# Substitutions in a minibinder against the ATP synthase epsilon chain

The target was the ATP synthase epsilon chain from Elusimicrobiota.

Target sequence: MSKKLTLNLITPEKQLISNREADMVVLPALLGEMGILPGHIKTIVQLGMGSLRYKNDGKEEEFAVLGGFAEVLHNVVNVFAEGADLADEIDEEVEKQKIKAVKESLSRKDADIDFELAEIEIKQAIARMKVKKRHM

Starting binder sequence: MLTEKEERALKYALFLEYIRRYVESRDDDDDSSDIMLKFVRKFLRRHAKRFGFDSVDEWLDFADRAAQ

The predicted pose of the binder on its target:
């Protein structure tokens, strides 16, 4: 009798987690955090920007997830994330500088600025910093 | 030579195609496949505009040429 989930985390850049065993997974669903345990019913859920965590044998890992969706099927959790970062590798100062740079570009109102992309970049940097702060 | 924005657009297109192939390869023809394909189509439309393409077709034509 299986007491484990299998977790996959796939992004446009690479697959960050491949067939990893987990006792539980927490997903940053749009409506709030959603916990997955073995035996969870089949579901497809849209993800917001936030913390993805999993525990395995008393150890926990945490990622920032930047949107996407997840499939839970037969104890497999497939996370198709638009972007993801290992929480330990997030550098808050780098994210602050990204926000500052984008805001300065918006203030100048350069003709070449893609405002929709800039807004997304700011939201993503903020989400990364929130996950890093939670992780510490 | 691709710009940084074009590289991101290409990688996103390949990511969404990977998901489509995964869904189509499953031995499963129920409502969950339809839901996942609706998410793929939603993200195609959102990201085509986000990357500056007038349509999903224009974006995917670009990705096909860039992937060669």
């Amino acid at each position: 009798m299986s007491k484990k989930l299998t977790l996959n985390l796939i992004t446009p850049e690479k697959q960050l987690i491949s067939n990893r065993e987990a006792d539980m997974v927490v997903l940053p669903a749009l409506l709030g955090e959603m916990g997955i345990l073995p035996g969870h019913i089949k579901t497809i859920v849209q993800l917001g920007m936030g913390s993805l965590r999993y525990k395995n044998d008393g150890k926990e890992e945490e990622f920032a997830v930047l949107g996407g969706f997840a499939e839970v099927l037969h104890n497999v959790v497939n996370v198709f994330a638009e972007g993801a970062d290992l929480a330990d590798e997030i550098d808050e100062e780098v994210e602050k500088q990204k926000i500052k740079a984008v805001k300065e570009s918006l203030s100048r109102k350069d003709a070449d600025i893609d405002f929709e992309l800039a807004e997304i970049e700011i939201k993503q940097a903020i989400a990364r910093m929130k996950v890093k702060k939670r992780h510490m | 030579m691709l710009t940084e924005k074009e590289e991101r657009a290409l990688k996103y297109a390949l990511f969404l195609e990977y998901i489509r192939r995964y869904v189509e390869s499953r031995d499963d023809d129920d409502d969950s496949s339809d839901i996942m394909l609706k998410f793929v189509r939603k993200f195609l439309r959102r990201h085509a505009k986000r990357f500056g393409f007038d349509s999903v077709d224009e974006w995917l034509d670009f990705a096909d040429r860039a992937a060669q």

All structures and changes in binding described here were predicted by computation, not measured.

## 1. K11H

The substitution K11H, in the binder's first helix, greatly reduced predicted binding, and the starting design remained the incumbent. Lys11 had formed a salt bridge with Glu13 in a loop of the target. Histidine is shorter than lysine and mostly uncharged at neutral pH, so loss of that pairing is a plausible cause. The variant could not be placed reliably on the target, however, leaving no new contacts to examine.

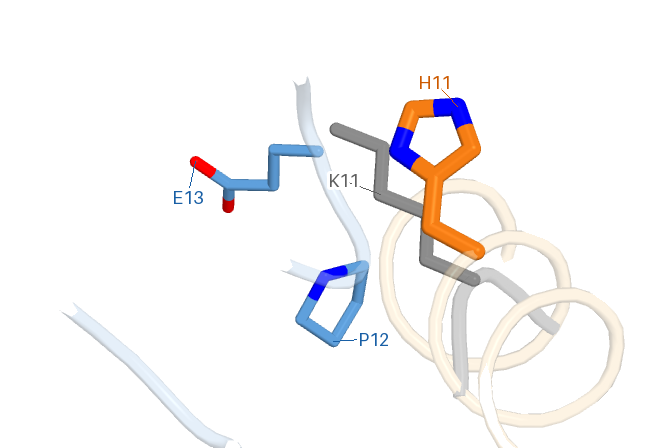
K11H beside target Pro12 and Glu13, with the old side chain in gray, the new one in orange and the target's residues in blue. The close-ups each come from a single predicted structure, whose polar contacts are dashed; a bond that most other predictions lack is treated as absent in the text.

## 2. Y12H

Predicted affinity decreased with Y12H, one position along the helix, and the variant was dropped. The binder's Tyr12 had rested against target Pro12 and Glu82, hydrogen bonding to both the side chain and the backbone of the glutamate. His12 kept only the proline contact. Elsewhere, several contacts rearranged, and binder Arg26 came close to the like charge of target Lys42. A smaller, more polar ring probably covered this patch less well; the lost hydrogen bonds need not have been the cause.

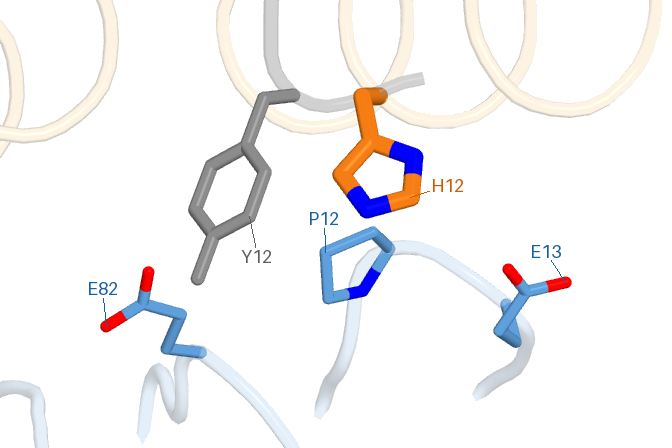
Y12H with target Pro12, Glu13 and Glu82.

## 3. R26K

R26K, in the loop between the binder's first two helices, was predicted to weaken binding severely and was not kept. Like the arginine, Lys26 formed a salt bridge with target Glu71, but it also lay near the positive charge of target Lys42. The first helix gained contacts while the second lost several, including the hydrogen bond from binder Ser32 to that same target lysine. Repulsion and a loosened second helix may therefore have mattered more than the choice of partner for Glu71.

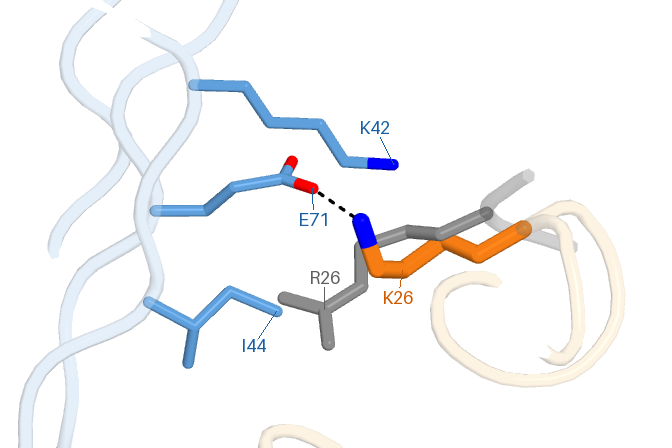
R26K with target Lys42, Ile44 and Glu71, the old binder superimposed on the new pose.

## 4. S32N, I35M and F39L

Together, S32N, I35M and F39L improved predicted binding, and this variant became the incumbent. All three lay in the binder's second helix, facing strands of the target. Asn32 and Met35 both stayed against target Ile44, although the serine's hydrogen bond to target Lys42 disappeared. Leu39 touched only target Phe69, whereas the phenylalanine had also reached Ile44 and Gln46. In the binder's loop, Asp28 gained a contact with target Leu73.

Flexible aliphatic side chains may have fitted this largely hydrophobic surface more comfortably. The contacts offered no clear explanation, though, and no single substitution can take the credit.

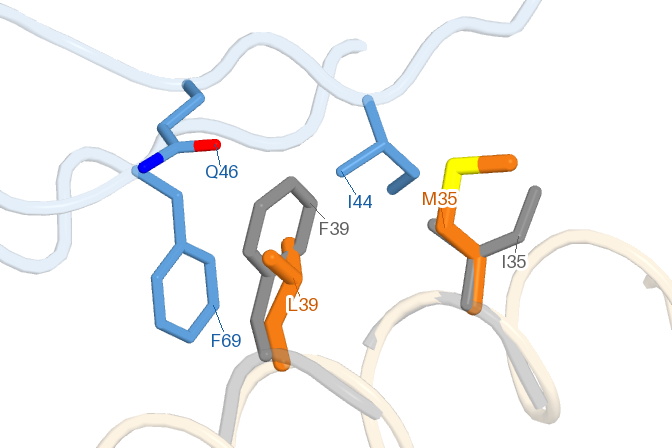
F39L and I35M with target Ile44, Gln46 and Phe69.

## 5. F43M

Predicted affinity increased with F43M, a turn farther along the second helix, and the substitution was carried forward. Binder Phe43 had lain against target Gly68, Phe69 and Glu82; methionine retained the latter two. Binder Leu39 now reached target Gln46, while binder Asp28 and Met36 lost touch with target Leu73 and Phe80, respectively. Methionine is hydrophobic but can bend where a ring cannot, which perhaps let the helix settle better over the target's Phe69.

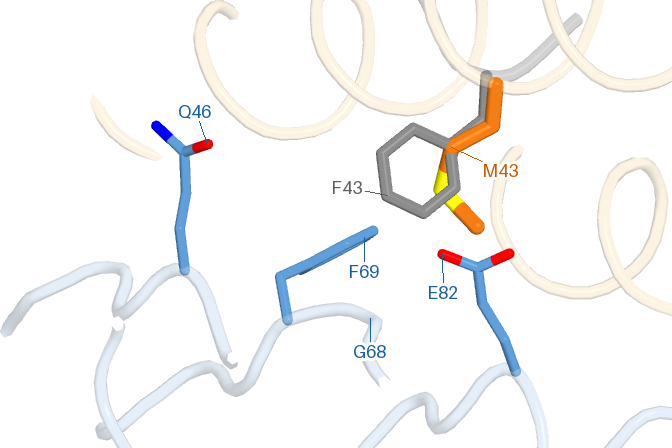
F43M with target Gln46, Gly68, Phe69 and Glu82.

## 6. H47F

H47F, also in the second helix, was predicted to be advantageous and joined the incumbent. Binder His47 had hydrogen bonded to target Glu82, and Phe47 packed against that residue instead. Binder Tyr12 exchanged its packing and side-chain hydrogen bond with Glu82 for a bond to the glutamate's backbone. In addition, binder Val40 met target Phe69, and binder Lys49 formed a salt bridge with target Glu116.

A glutamate offers methylene groups as well as a charge, and hydrogen bonds to it must compete with water. Nonpolar packing may thus have been worth more here, although the gains elsewhere could also have contributed.

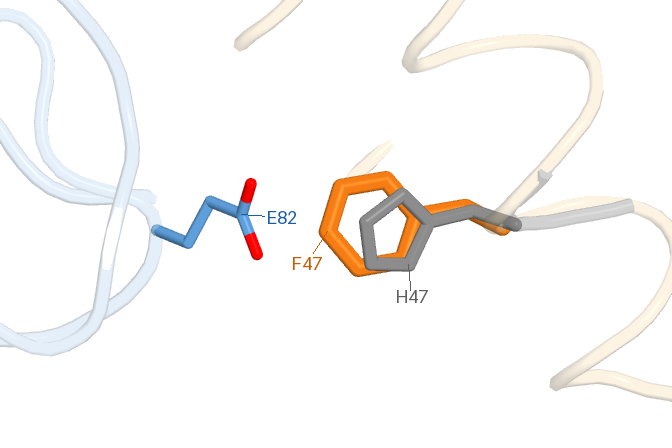
H47F with target Glu82.

## 7. Y12H, Y22I and K42E

The combination of Y12H, Y22I and K42E reduced predicted binding, so the incumbent stood. Binder His12 stayed on target Pro12 but lacked the hydrogen bond to the Glu82 backbone. In the first helix, Tyr22 had hydrogen bonded to target Glu71 and Asn78 and packed against Glu71 and Phe80; isoleucine kept only Phe80. The binder's own Lys42 had made no lasting contact, and its replacement merely grazed target Gln46.

A new salt bridge between binder Arg50 and target Glu82 did not compensate. Loss of the tyrosines was the likeliest cause, but this variant could not apportion the effect.

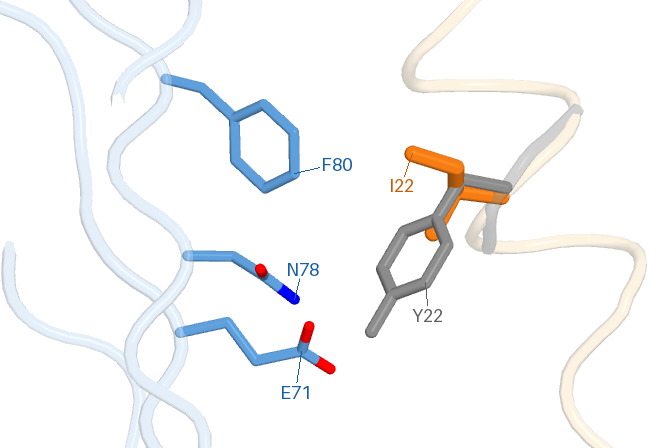
Y22I with target Glu71, Asn78 and Phe80.

## 8. Y18M

With Y18M, in the first helix, predicted binding was essentially unchanged, and the incumbent kept its tyrosine. Binder Tyr18 had leaned on target Ile10, whereas Met18 leaned on target Phe80. One hydrophobic contact apparently stood in for another, suggesting that neither the ring nor the hydroxyl was essential at this position.

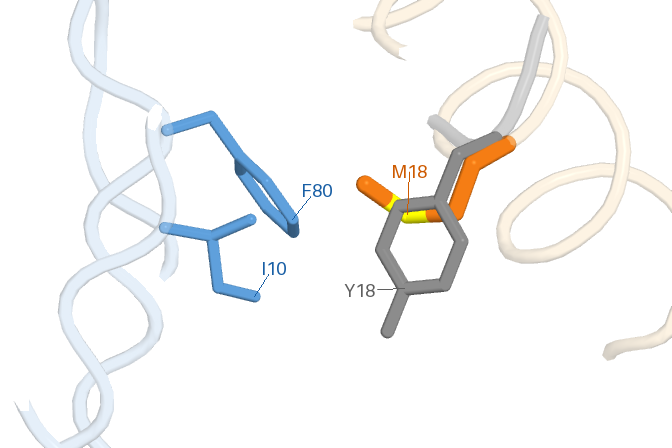
Y18M with target Ile10 and Phe80.

## 9. R26K

Made again on the current incumbent, R26K was predicted to be tolerated, though it brought no gain and was not adopted. Lysine preserved the binder's salt bridge to target Glu71. This time it made no close approach to target Lys42, and no contacts were lost elsewhere. The contrast with variant 3 suggests that either cation could serve, provided that the surrounding structure kept it clear of the target's positive charge.

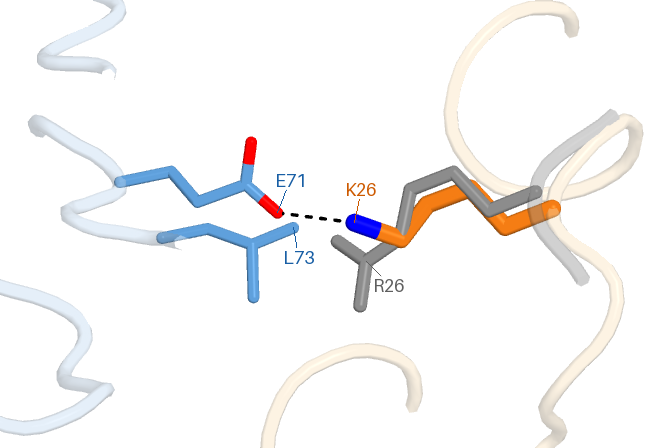
R26K with target Glu71 and Leu73.

## 10. Y12H, Y22I and L37A

When Y12H and Y22I were combined with L37A, predicted affinity decreased sharply, and the variant was discarded. As in variant 7, binder His12 and Ile22 retained contact with target Pro12 and Phe80, respectively, without the tyrosines' hydrogen bonds. Position 37, in the second helix, had no persistent contact with the target as either leucine or alanine.

The steeper decline might mean that Leu37 supported the binder's own fold. That remains uncertain, because L37A was not tested alone and the two variants also differed at position 42.

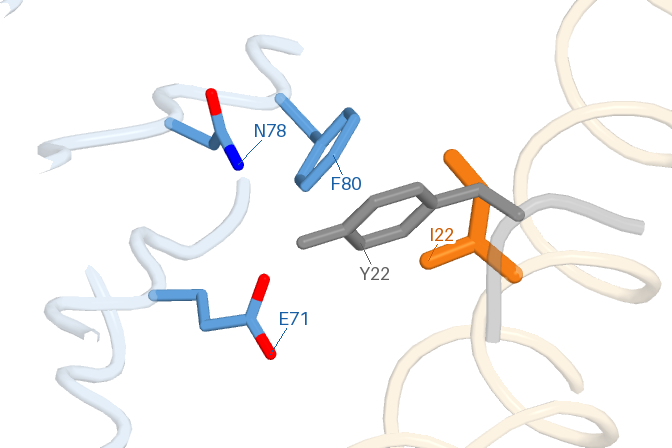
Y22I in this combination, with target Glu71, Asn78 and Phe80.

## 11. F15W, L39A and R46A

A variant bearing F15W, L39A and R46A was predicted to weaken binding and was set aside. Phe15, in the binder's first helix, had nestled among target Ile10, Thr11, Pro12, Phe80 and Ala81. Tryptophan kept these neighbours, reached Glu82 and added a hydrogen bond to the Ile10 backbone. In the second helix, Ala39 still touched target Phe69 but not Gln46, and Ala46 gave up the arginine's salt bridge to target Glu82.

Binder Met36 regained target Phe80, but packing was lost between binder Tyr22 and target Glu71, and between binder Val40 and target Phe69. The two truncations may have outweighed a useful tryptophan, or the larger ring may itself have disturbed the fit.

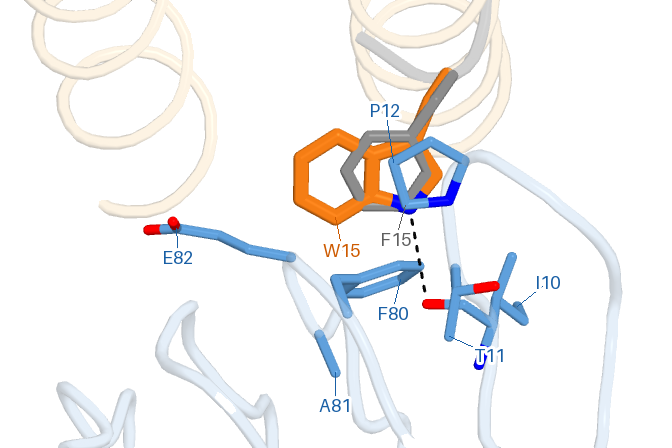
F15W with target Ile10, Thr11, Pro12, Phe80, Ala81 and Glu82.

## 12. Y12W, Y18A and Y22T

Y12W, Y18A and Y22T, all in the first helix, were together predicted to be highly damaging, and none was retained. Trp12 spread over target Thr11, Pro12, Phe80 and Ala81, bonding to the backbone of Thr11 in place of that of Glu82. Ala18 no longer reached target Ile10, and Thr22 touched target Ile44 instead of Glu71, Asn78 and Phe80.

The binder shifted as a whole, losing the salt bridges from its Lys11 and Lys49 to target Glu13 and Glu116. Adding bulk at one end of the helical face while removing it at the other may have unseated the helix.

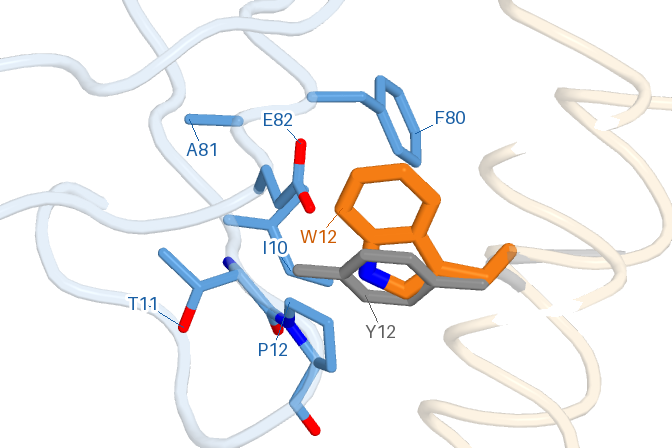
Y12W with target Ile10, Thr11, Pro12, Phe80, Ala81 and Glu82, the old binder superimposed on the new pose.

## 13. Y12F

Y12F left predicted binding about the same, and the incumbent was not replaced. Binder Phe12 packed against target Pro12 and Glu82 but, having no hydroxyl, could not bond to the Glu82 backbone. That bond therefore seemed dispensable. Taken with the histidine of variant 2, the result pointed to the six-membered aromatic ring as the useful part of Tyr12.

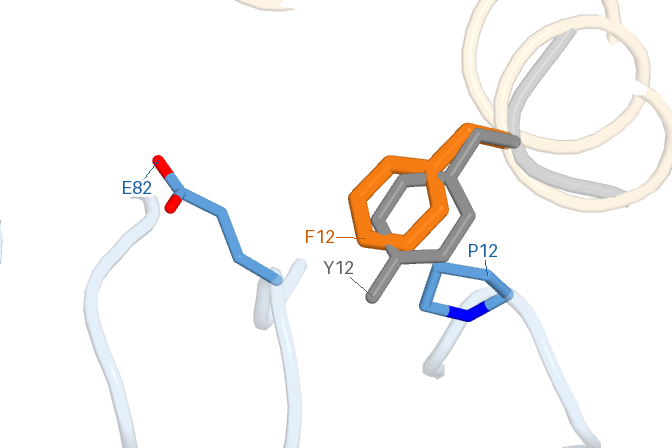
Y12F with target Pro12 and Glu82.

## 14. Y22I

On its own, Y22I decreased predicted affinity and was rejected. Binder Ile22 preserved the contact with target Phe80 but lost the packing against Glu71 and the hydrogen bonds to Glu71 and Asn78. Tyrosine probably suited this mixed surface because its ring could cover a nonpolar residue while its hydroxyl reached polar ones. The substitution likely accounted for part of the decline in variants 7 and 10.

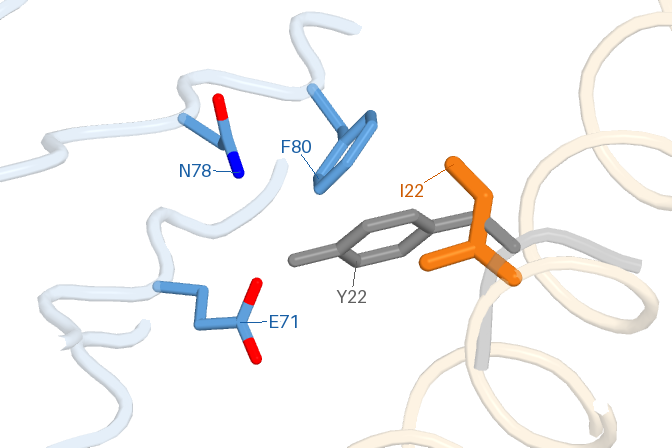
Y22I alone, with target Glu71, Asn78 and Phe80.

## 15. L16G

L16G, in the first helix, reduced predicted binding and was not carried forward. Neither residue made a stable contact with the target, yet the interface changed. Binder Tyr12 lost its bond to the target's Glu82 backbone, and binder Arg50 left target Leu117 and Ile120. New contacts from binder Phe47 to target Pro12 and from binder Lys49 to target Asp114 did not make up the difference. Glycine favours helices poorly and has no side chain to pack, so the effect plausibly arose within the binder's fold.

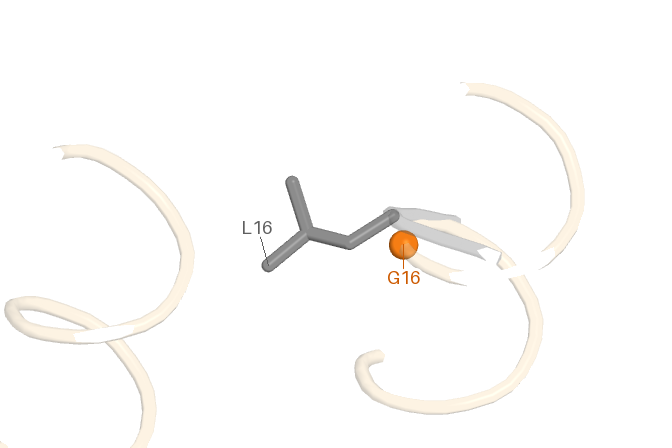
L16G, with no target residue near enough to be drawn.

## 16. R41N

R41N, in the second helix, was predicted to weaken binding greatly, and the incumbent was retained. Neither arginine nor asparagine engaged the target consistently, but the binder adopted a different pose. Direct contacts did not explain the result. Asparagine's low helix propensity, or the loss of a charge interaction within the binder, might have been responsible.

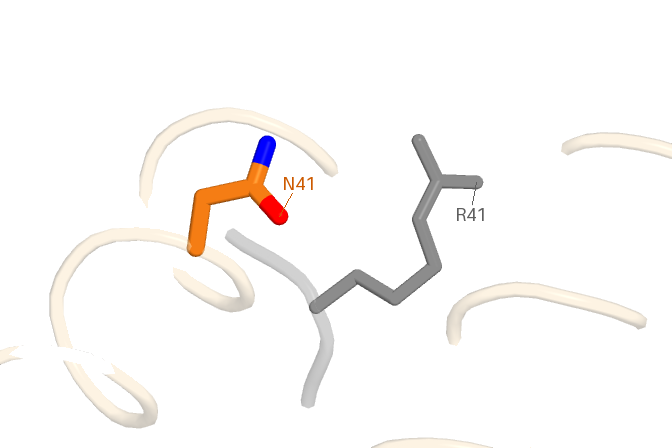
R41N, with no target residue close enough to appear.

## The resulting design and the target's preferences

The best design overall was variant 6, which carried S32N, I35M, F39L, F43M and H47F. Its predicted binding was greatly improved over that of the starting design, and its interface was modelled with confidence.

Final binder sequence: MLTEKEERALKYALFLEYIRRYVESRDDDDDNSDMMLKLVRKMLRRFAKRFGFDSVDEWLDFADRAAQ

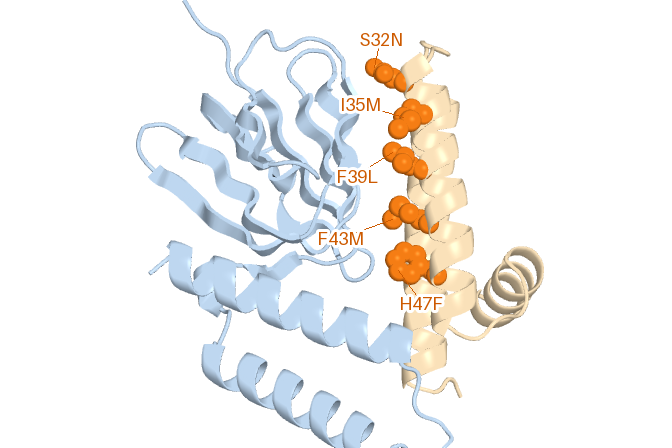
The whole final complex, with the target in pale blue, the binder in pale orange and the side chains that differ from the start as orange spheres.

On the binder's first helix, the predictions favoured lysine at position 11, opposite target Glu13, and tyrosine or phenylalanine at 12, against target Pro12. They also favoured tyrosine at 22, spanning target Glu71, Asn78 and Phe80. Binder Phe15 and Ile19 covered the hydrophobic surface around target Ile10, Phe69 and Phe80, although neither was varied alone, and position 18 accepted tyrosine or methionine. In the loop, a cation at 26 paired with target Glu71, arginine being the more dependable choice.

On the second helix, the predictions favoured methionine at 43 and phenylalanine at 47, along with Asn32, Met35 and Leu39 as a group. With Met36 and Val40, these formed a mostly nonpolar face over target Ile44, Phe69 and Glu82. Beside it, binder Arg46 and Lys49 paired with target Glu82 and Glu116, and binder Arg50 lay against target Leu117 and Ile120.

The predictions argued against histidine at binder positions 11 and 12, a short branched side chain at 22, and positive charge close to target Lys42. They also disfavoured glycine at 16 and asparagine at 41, where residues with no lasting target contact may still have held the binding helices in shape.